User: The target is Immunity MXAN-0049 protein domain-containing protein from Cystobacterineae, possibly a single domain of it: MADRYPMGVRLDMAKRHRGLVVPDVIPNTILQYMVTGRLKTLLEKEAGVEIEFLPFMLYNHKGRVAAQDCFIANVIGTQDCADMTRTRGEKSIVSPGQFEALFLLYLTPDKIPADAKLFRPSVMPRLLIIRDDLRATLERSEITGIRYIAMGEKCRVVG

The starting design is a 69-residue minibinder: QKYYILLDPFFNNDDDDDDDDDYPYVSVKEDNSKPIKKILRPLFSKILGISEDDIFFYFDKDGELEVFF

Modelled complex:
Amino acid sequence: MADRYPMGVRLDMAKRHRGLVVPDVIPNTILQYMVTGRLKTLLEKEAGVEIEFLPFMLYNHKGRVAAQDCFIANVIGTQDCADMTRTRGEKSIVSPGQFEALFLLYLTPDKIPADAKLFRPSVMPRLLIIRDDLRATLERSEITGIRYIAMGEKCRVVG
Amino acid sequence: QKYYILLDPFFNNDDDDDDDDDYPYVSVKEDNSKPIKKILRPLFSKILGISEDDIFFYFDKDGELEVFF
Repeated sequence: MADRYPMGVRLDMAKRHRGLVVPDVIPNTILQYMVTGRLKTLLEKEAGVEIEFLPFMLYNHKGRVAAQDCFIANVIGTQDCADMTRTRGEKSIVSPGQFEALFLLYLTPDKIPADAKLFRPSVMPRLLIIRDDLRATLERSEITGIRYIAMGEKCRVVG
Repeated sequence: QKYYILLDPFFNNDDDDDDDDDYPYVSVKEDNSKPIKKILRPLFSKILGISEDDIFFYFDKDGELEVFF
């Protein structure tokens, strides 16, 4: 993807904006993980997984630069790891074997490679699953803009 | 080993109470959309394992890009 990625990509913060601080994981409407350069650097050092970073400049609603070092983070690696006997969700019609929404996620640990700290679950591959040791590293570095949902925690995650 | 779903808080706000969700979020405006749209189609196709022809874009009433598949 990086070789096909155009130069000078501009993305915009939505019209409604309360704060000037850009979080390290940036909310968006195009269903991608977007990160600051600070988080990119930390993931390159600590995640132990191939990640394709696609750069963009972020502009505020007034057309001014809000952040220069932003990236779409494309984590390379999908694991077929869900415990289908305990996982609950709405199944996708378009993508068999995937969920359109998750309400409970459980994993089968034996299906996860021992070195996998950050990966896409095959049941909803737009998501990222993070192992507790990498999560703890992100927390110690005070990475902002993340909500963590534990296995077996009730949720409504729409893919 | 413990694992977590990693989310930004934008997609977990299904409970519409009186809280006005004025989060800073990124969108794609129509005027700036052409370069990014070219890479989104193959990107989603690789992530989801579906044909690029099954990935659709339109712009909402605010001129912001929506993705469907």

Where does it sit?

Advisor: The binder's first strand pairs with the target's backbone around Ile130 and Ile149. A binder loop runs between target Asp12 and Thr29, and the following helix lies against target Met1, Ile30 and Leu31. All structures and outcomes here are computed, and none has been checked by experiment.

User: Take each trial against the reference, the best binder so far. What comes of glutamine in place of Tyr4, threonine in place of Asp8 and tyrosine in place of Phe44?

Advisor: They are predicted to be tolerated, and the starting design remains the reference. Gln4 keeps the hydrogen bond to target Asp132 but covers less surface. Thr8 trades target Pro27 for Val25, and Tyr44 leaves target Leu31 to hydrogen-bond with the Ile30 backbone.

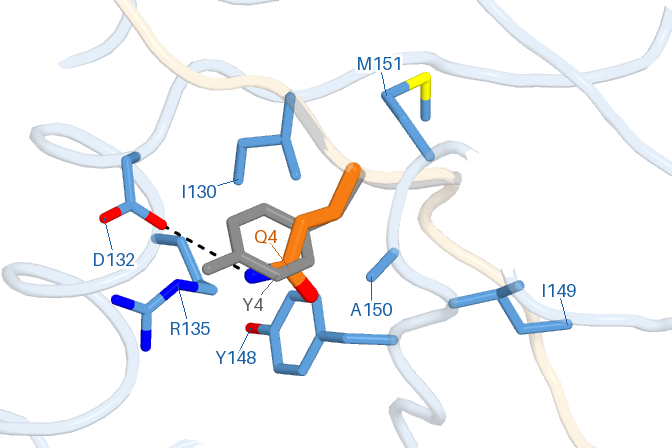
Glutamine (orange) in place of Tyr4 (gray), with target residues including Asp132, Arg135 and Tyr148 in blue. Throughout, dashed lines are the polar contacts of just the one model drawn; a bond that most other predictions lack is treated as absent in the text.

User: And alanine in place of Asp8?

Advisor: The modelled interface improves, making this the reference. Aspartate rested on target Pro27, whereas alanine only grazes Val25, Pro27 and Gly145. Binder Ile39 also gains target Pro6 and Val9. A small, uncharged side chain may fit this largely nonpolar spot more easily.

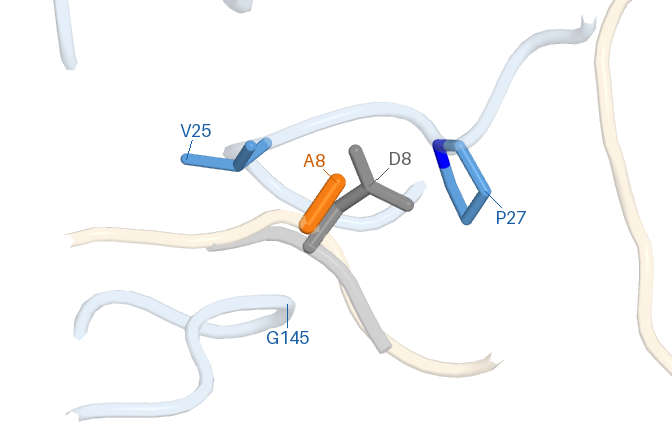
Alanine in place of Asp8, near target Val25, Pro27 and Gly145.

User: What about leucine in place of Ile5, glutamine in place of Ile47 and asparagine in place of Leu48?

Advisor: This scores below the reference and is dropped. Leu5 exchanges packing against target Ile129 and Ile149 for Leu127. Gln47 gains hydrogen bonds to target Gln32 and Asn74, but both helix positions lose target Pro125. Lost nonpolar contact may be the cost, though no mutation is isolated.

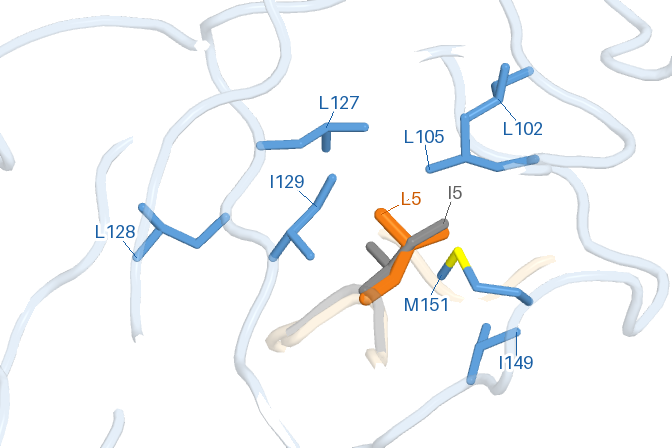
Leucine in place of Ile5, among target Leu105, Leu127, Ile129 and Ile149.

User: Phenylalanine in place of Tyr4?

Advisor: Predicted affinity is much lower, so tyrosine stays. The ring keeps the same neighbours, including target Arg135 and Tyr148, but without the hydroxyl it cannot hydrogen-bond to target Asp132. That bond probably matters, since the tolerated variant with glutamine retained it.

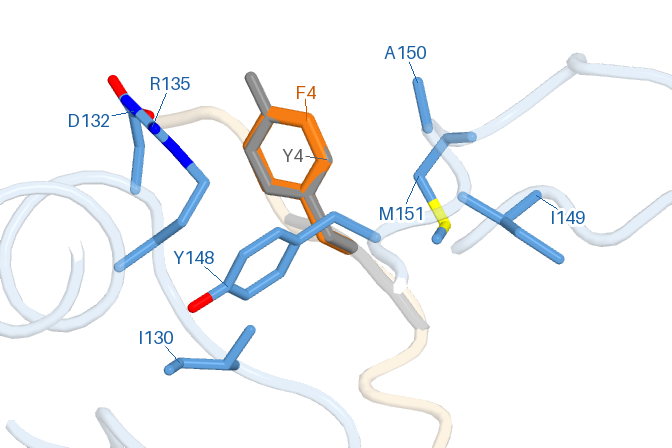
Phenylalanine in place of Tyr4, beside target Asp132, Arg135 and Tyr148.

User: Histidine in place of Ile5, phenylalanine in place of Leu6 and leucine in place of Phe69?

Advisor: The set is predicted to be severely damaging and is discarded. His5 loses target Ile129 and brings a polar ring against Leu105 and Ile149. Phe6 loses the backbone hydrogen bond to target Tyr33, and Leu69 hardly reaches target Leu31. Added polarity and bulk may disturb the strand's fit, but the effects cannot be separated.

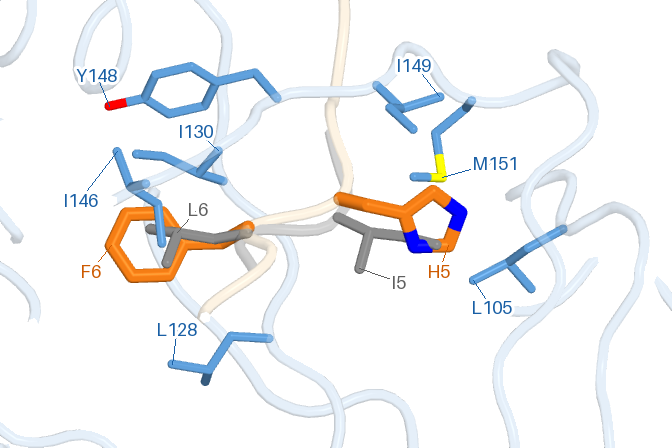
Phenylalanine in place of Leu6 and histidine in place of Ile5, among target Leu105, Ile130 and Ile149.

User: How does glutamate in place of Asp21 fare?

Advisor: The modelled interface deteriorates, and aspartate is kept. This loop residue only brushed target His17, and glutamate finds no lasting partner. The contacts do not explain the decline.

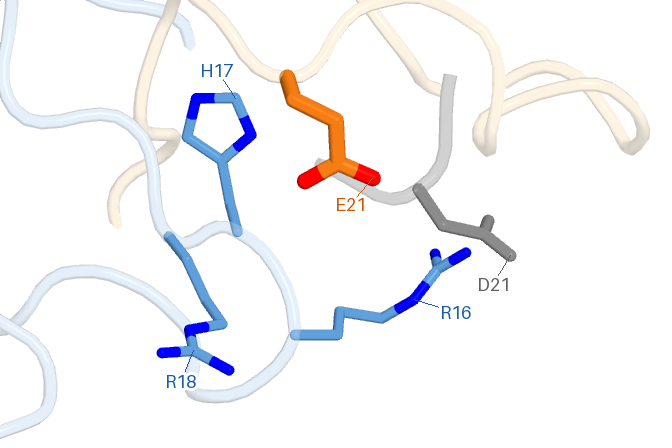
Glutamate in place of Asp21 near target Arg16, His17 and Arg18, with the old binder laid onto the new pose.

User: Lysine in place of Pro9, threonine in place of Ser27 and glutamine in place of Ile47?

Advisor: Together they are predicted to be advantageous, and all three enter the reference. Lys9, which has the amide hydrogen that proline lacks, forms a backbone hydrogen bond with target Gly145. Thr27 keeps serine's backbone bond to target Asp12, adding packing against Asp12, Ala14 and Thr29 and a hydrogen bond to Thr29. Gln47 again bonds to target Gln32 and Asn74. This trial alone cannot divide the credit.

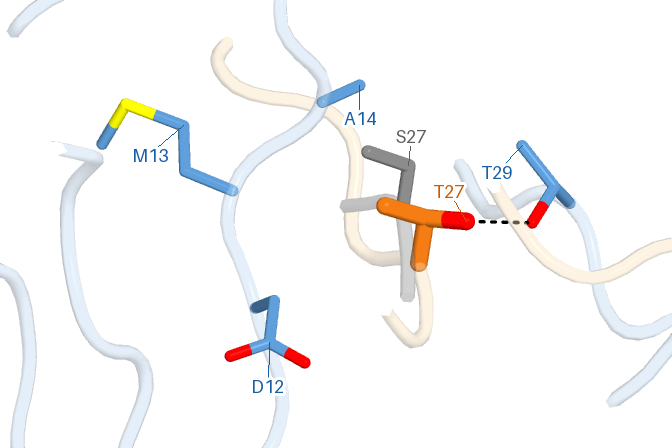
Threonine in place of Ser27, beside target Asp12, Ala14 and Thr29.

User: Histidine in place of Gln1, proline in place of Leu6 and glutamine in place of Tyr25?

Advisor: Predicted affinity is lower, so none is adopted. His1 gains a hydrogen bond to target Asp132 while binder Tyr4 loses its own. Pro6 loses backbone pairing with target Leu128, as does Gln25 with target His17. Proline plausibly disrupts the strand, although the other mutations may contribute.

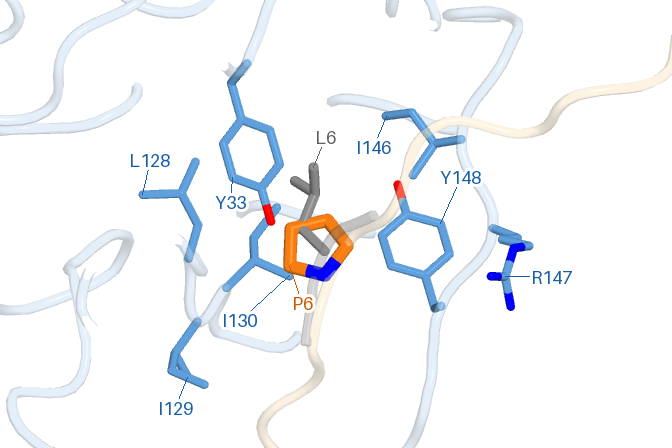
Proline in place of Leu6, among target Tyr33, Leu128 and Ile130.

User: Phenylalanine in place of Asn13?

Advisor: It scores about level with the reference, which stands. Asparagine had no consistent target contact, and the ring merely skims target His17, apparently burying too little to matter.

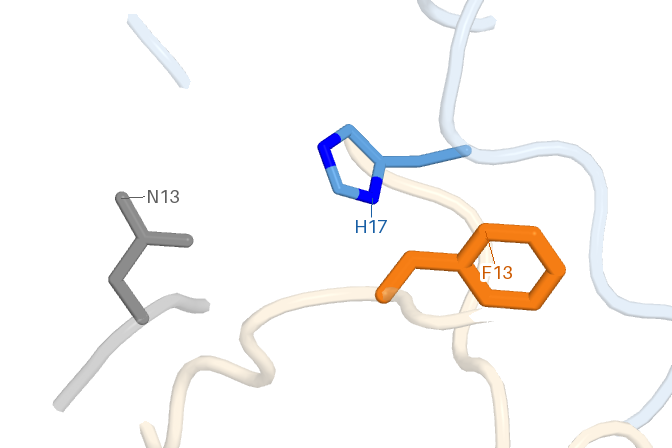
Phenylalanine in place of Asn13 near target His17, with the old binder laid onto the new pose.

User: What happens with serine in place of Thr27?

Advisor: This reversal scores far below the reference, so threonine stays. Serine retains the backbone bond to target Asp12 but loses the packing against Asp12, Ala14 and Thr29, along with the Thr29 hydrogen bond. Both side chains carry a hydroxyl, so threonine's methyl probably fills space and holds that hydroxyl in position. Here the contribution of Thr27 is isolated.

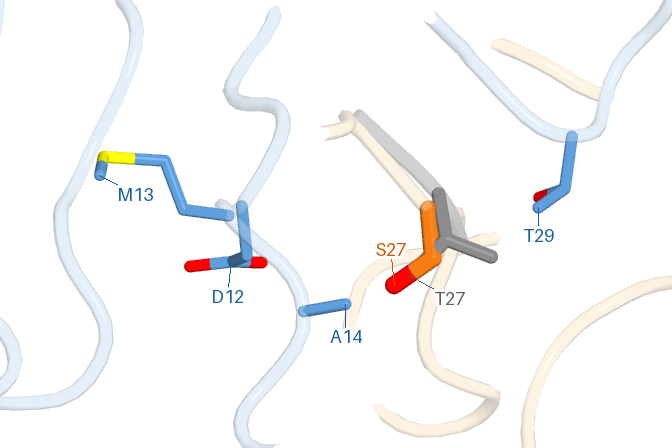
Serine in place of Thr27, beside target Asp12, Ala14 and Thr29.

User: Leucine in place of Ile5, valine in place of Tyr25 and leucine in place of Phe44?

Advisor: Predicted affinity is about the same, and the reference holds. Leu5 swaps target Ile129 for Leu127, this time still packing against Ile149. Val25 loses the backbone bond to target His17 but adds contact with Ala14 and Asn28. Leu44 keeps target Leu31 and releases Gln32. These nonpolar replacements seem to preserve enough of the fit.

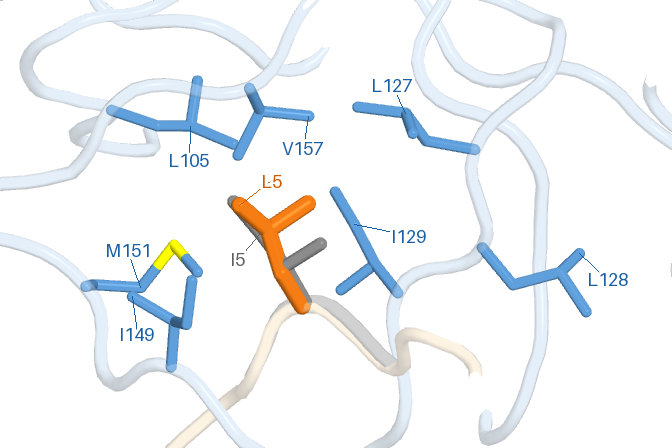
Leucine in place of Ile5, near target Leu105, Leu127 and Ile149.

User: Methionine in place of Leu7, leucine in place of Ile39 and arginine in place of Leu40?

Advisor: The modelled interface deteriorates sharply, and the set is rejected. The binder shifts on the target. Met7 keeps leucine's contacts, but Leu39 loses target Met1, Tyr5, Pro6 and Val9, while Arg40 leaves target Ile30 and scarcely meets Arg126. The helix's lost hydrophobic contacts are a likely cause, though no single mutation can be blamed.

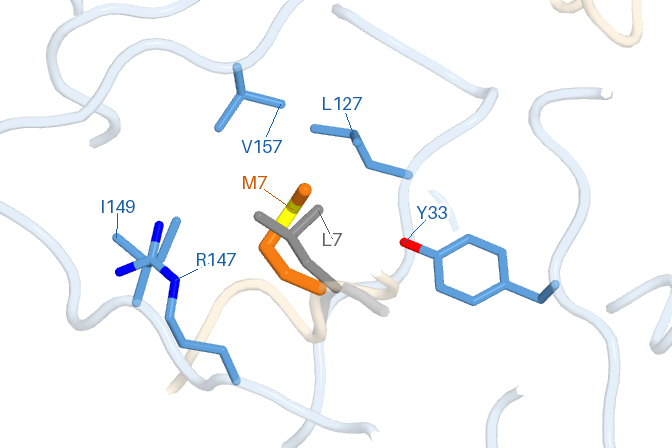
Methionine in place of Leu7, beside target Arg147, Ile149 and Val157.

User: And valine in place of Tyr25 on its own?

Advisor: It is predicted to be tolerated, without displacing the reference. Valine again gives up the backbone bond to target His17, keeps the one to Ala14 and adds packing against Ala14 and Asn28. The aromatic ring appears dispensable.

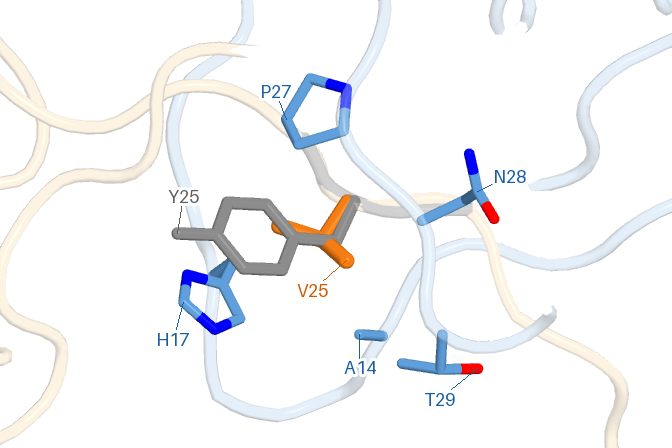
Valine in place of Tyr25, among target Ala14, His17, Pro27 and Asn28.

User: Glutamate in place of Asp22?

Advisor: The modelled interface is about as good, so aspartate remains. A hydrogen bond to target His17 gives way to backbone bonds with target Leu20 and Val21, seemingly an even exchange.

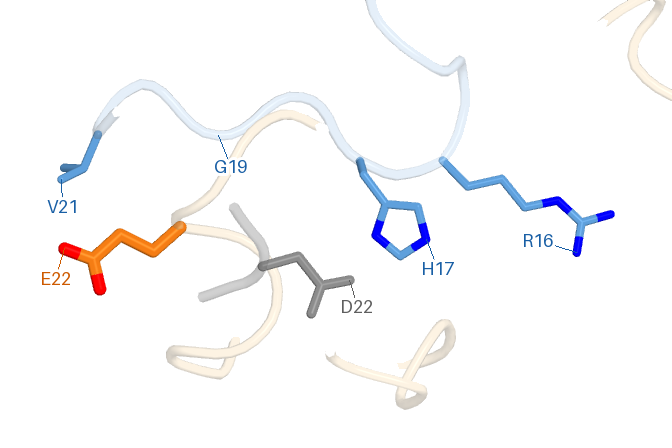
Glutamate in place of Asp22, near target His17 and Val21.

User: Aspartate in place of Glu64?

Advisor: Predicted affinity hardly moves, and the reference is unchanged. The shorter side chain loses packing against target Ala14 and a hydrogen bond to the Lys15 backbone. Those contacts may be minor, or offset by binder Asp62 settling against target Arg16.

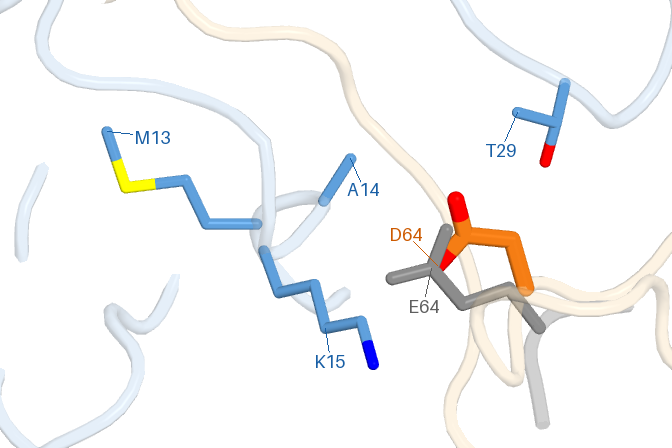
Aspartate in place of Glu64, near target Ala14, Lys15 and Thr29.

User: Arginine in place of Leu6, isoleucine in place of Leu7 and glutamate in place of Leu40?

Advisor: This scores far below the reference and is set aside. The prediction cannot place the binder reliably, so the new contacts are unknown. Leu6 lay against target Tyr33, Ile130 and Ile146, and Leu40 against target Ile30. Charges are probably costly in such hydrophobic surroundings, though the mutations are not separated.

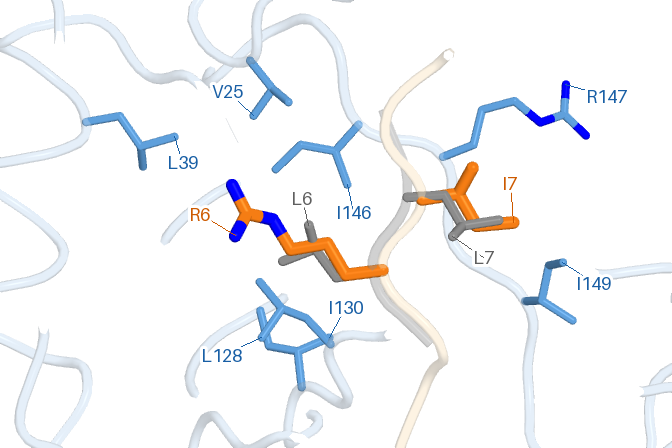
Arginine in place of Leu6 and isoleucine in place of Leu7, with target Ile130, Ile146 and Ile149.

User: Glutamate in place of Pro35?

Advisor: The mutation is predicted to be neutral and is not carried forward. Neither residue holds a stable contact with the target from this helix position, which may be why.

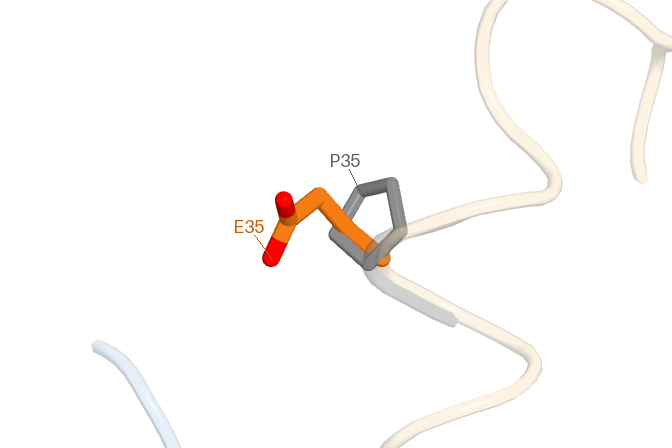
Glutamate in place of Pro35, with no target residue close enough to draw.

User: Arginine in place of Lys2?

Advisor: The two score about alike, so lysine stays. Both lie against target Asp132 and pair with its backbone, an interaction that either side chain seems to allow.

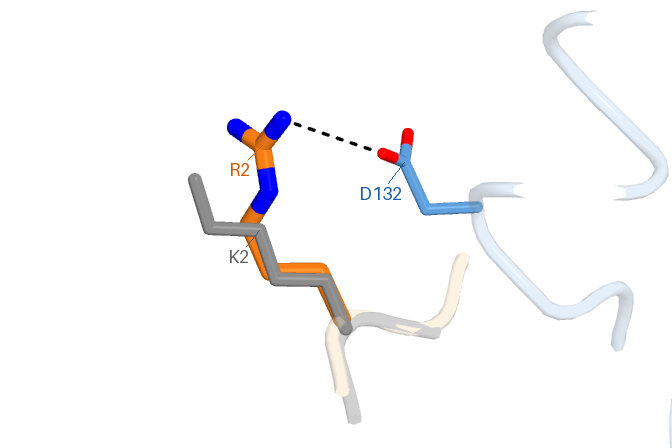
Arginine in place of Lys2, beside target Asp132.

User: Phenylalanine in place of Tyr25?

Advisor: Predicted affinity is similar, leaving the reference as it is. The ring still rests on target His17 and Pro27 and adds Asn28, while the backbone bond to His17 is lost. Unlike the hydroxyl of binder Tyr4, this one appears to contribute little.

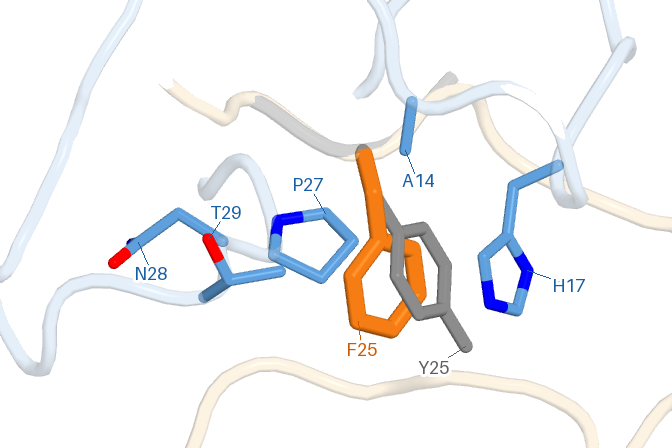
Phenylalanine in place of Tyr25, among target His17, Pro27 and Asn28.

User: Which design comes out best overall?

Advisor: The one carrying Ala8, Lys9, Thr27 and Gln47, which scores far above the start and has a confidently predicted interface: QKYYILLAKFFNNDDDDDDDDDYPYVTVKEDNSKPIKKILRPLFSKQLGISEDDIFFYFDKDGELEVFF

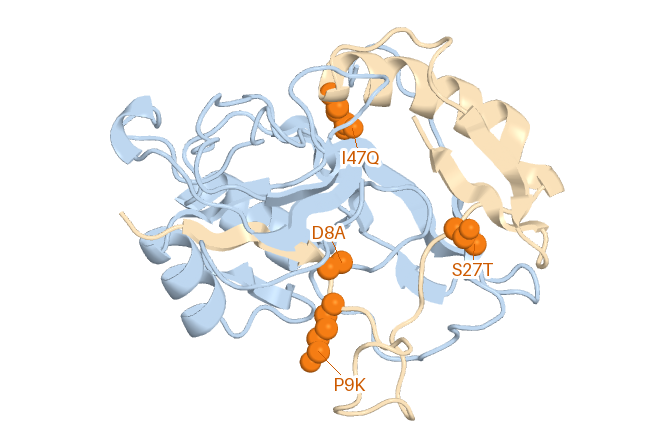
The whole final complex, with the target pale blue, the binder pale orange and side chains that differ from the start as orange spheres.

User: What does this target want from a binder?

Advisor: The predictions favor a first strand with intact backbone pairing. Binder position 4 should offer a hydrogen bond to target Asp132, as tyrosine does. Positions 5 to 7 suit aliphatic side chains against target Leu105, Ile130 and Ile149, and position 8 suits a small alanine.

In the binder's loop, they favor threonine at 27, both packing against and bonding to target Thr29, while position 25 accepts tyrosine, phenylalanine or valine. In the helix, they favor keeping hydrophobic Ile39 and Leu40. Binder Lys9 and Gln47 add hydrogen bonds, though their separate value is unknown.

The clearest things to avoid are removing the hydroxyl of binder Tyr4 or the methyl of Thr27, and glutamate at 21 is also disfavored for unclear reasons. Combined mutations further caution against histidine at 5, proline or a bulky ring at 6, and charge at 6 or 40.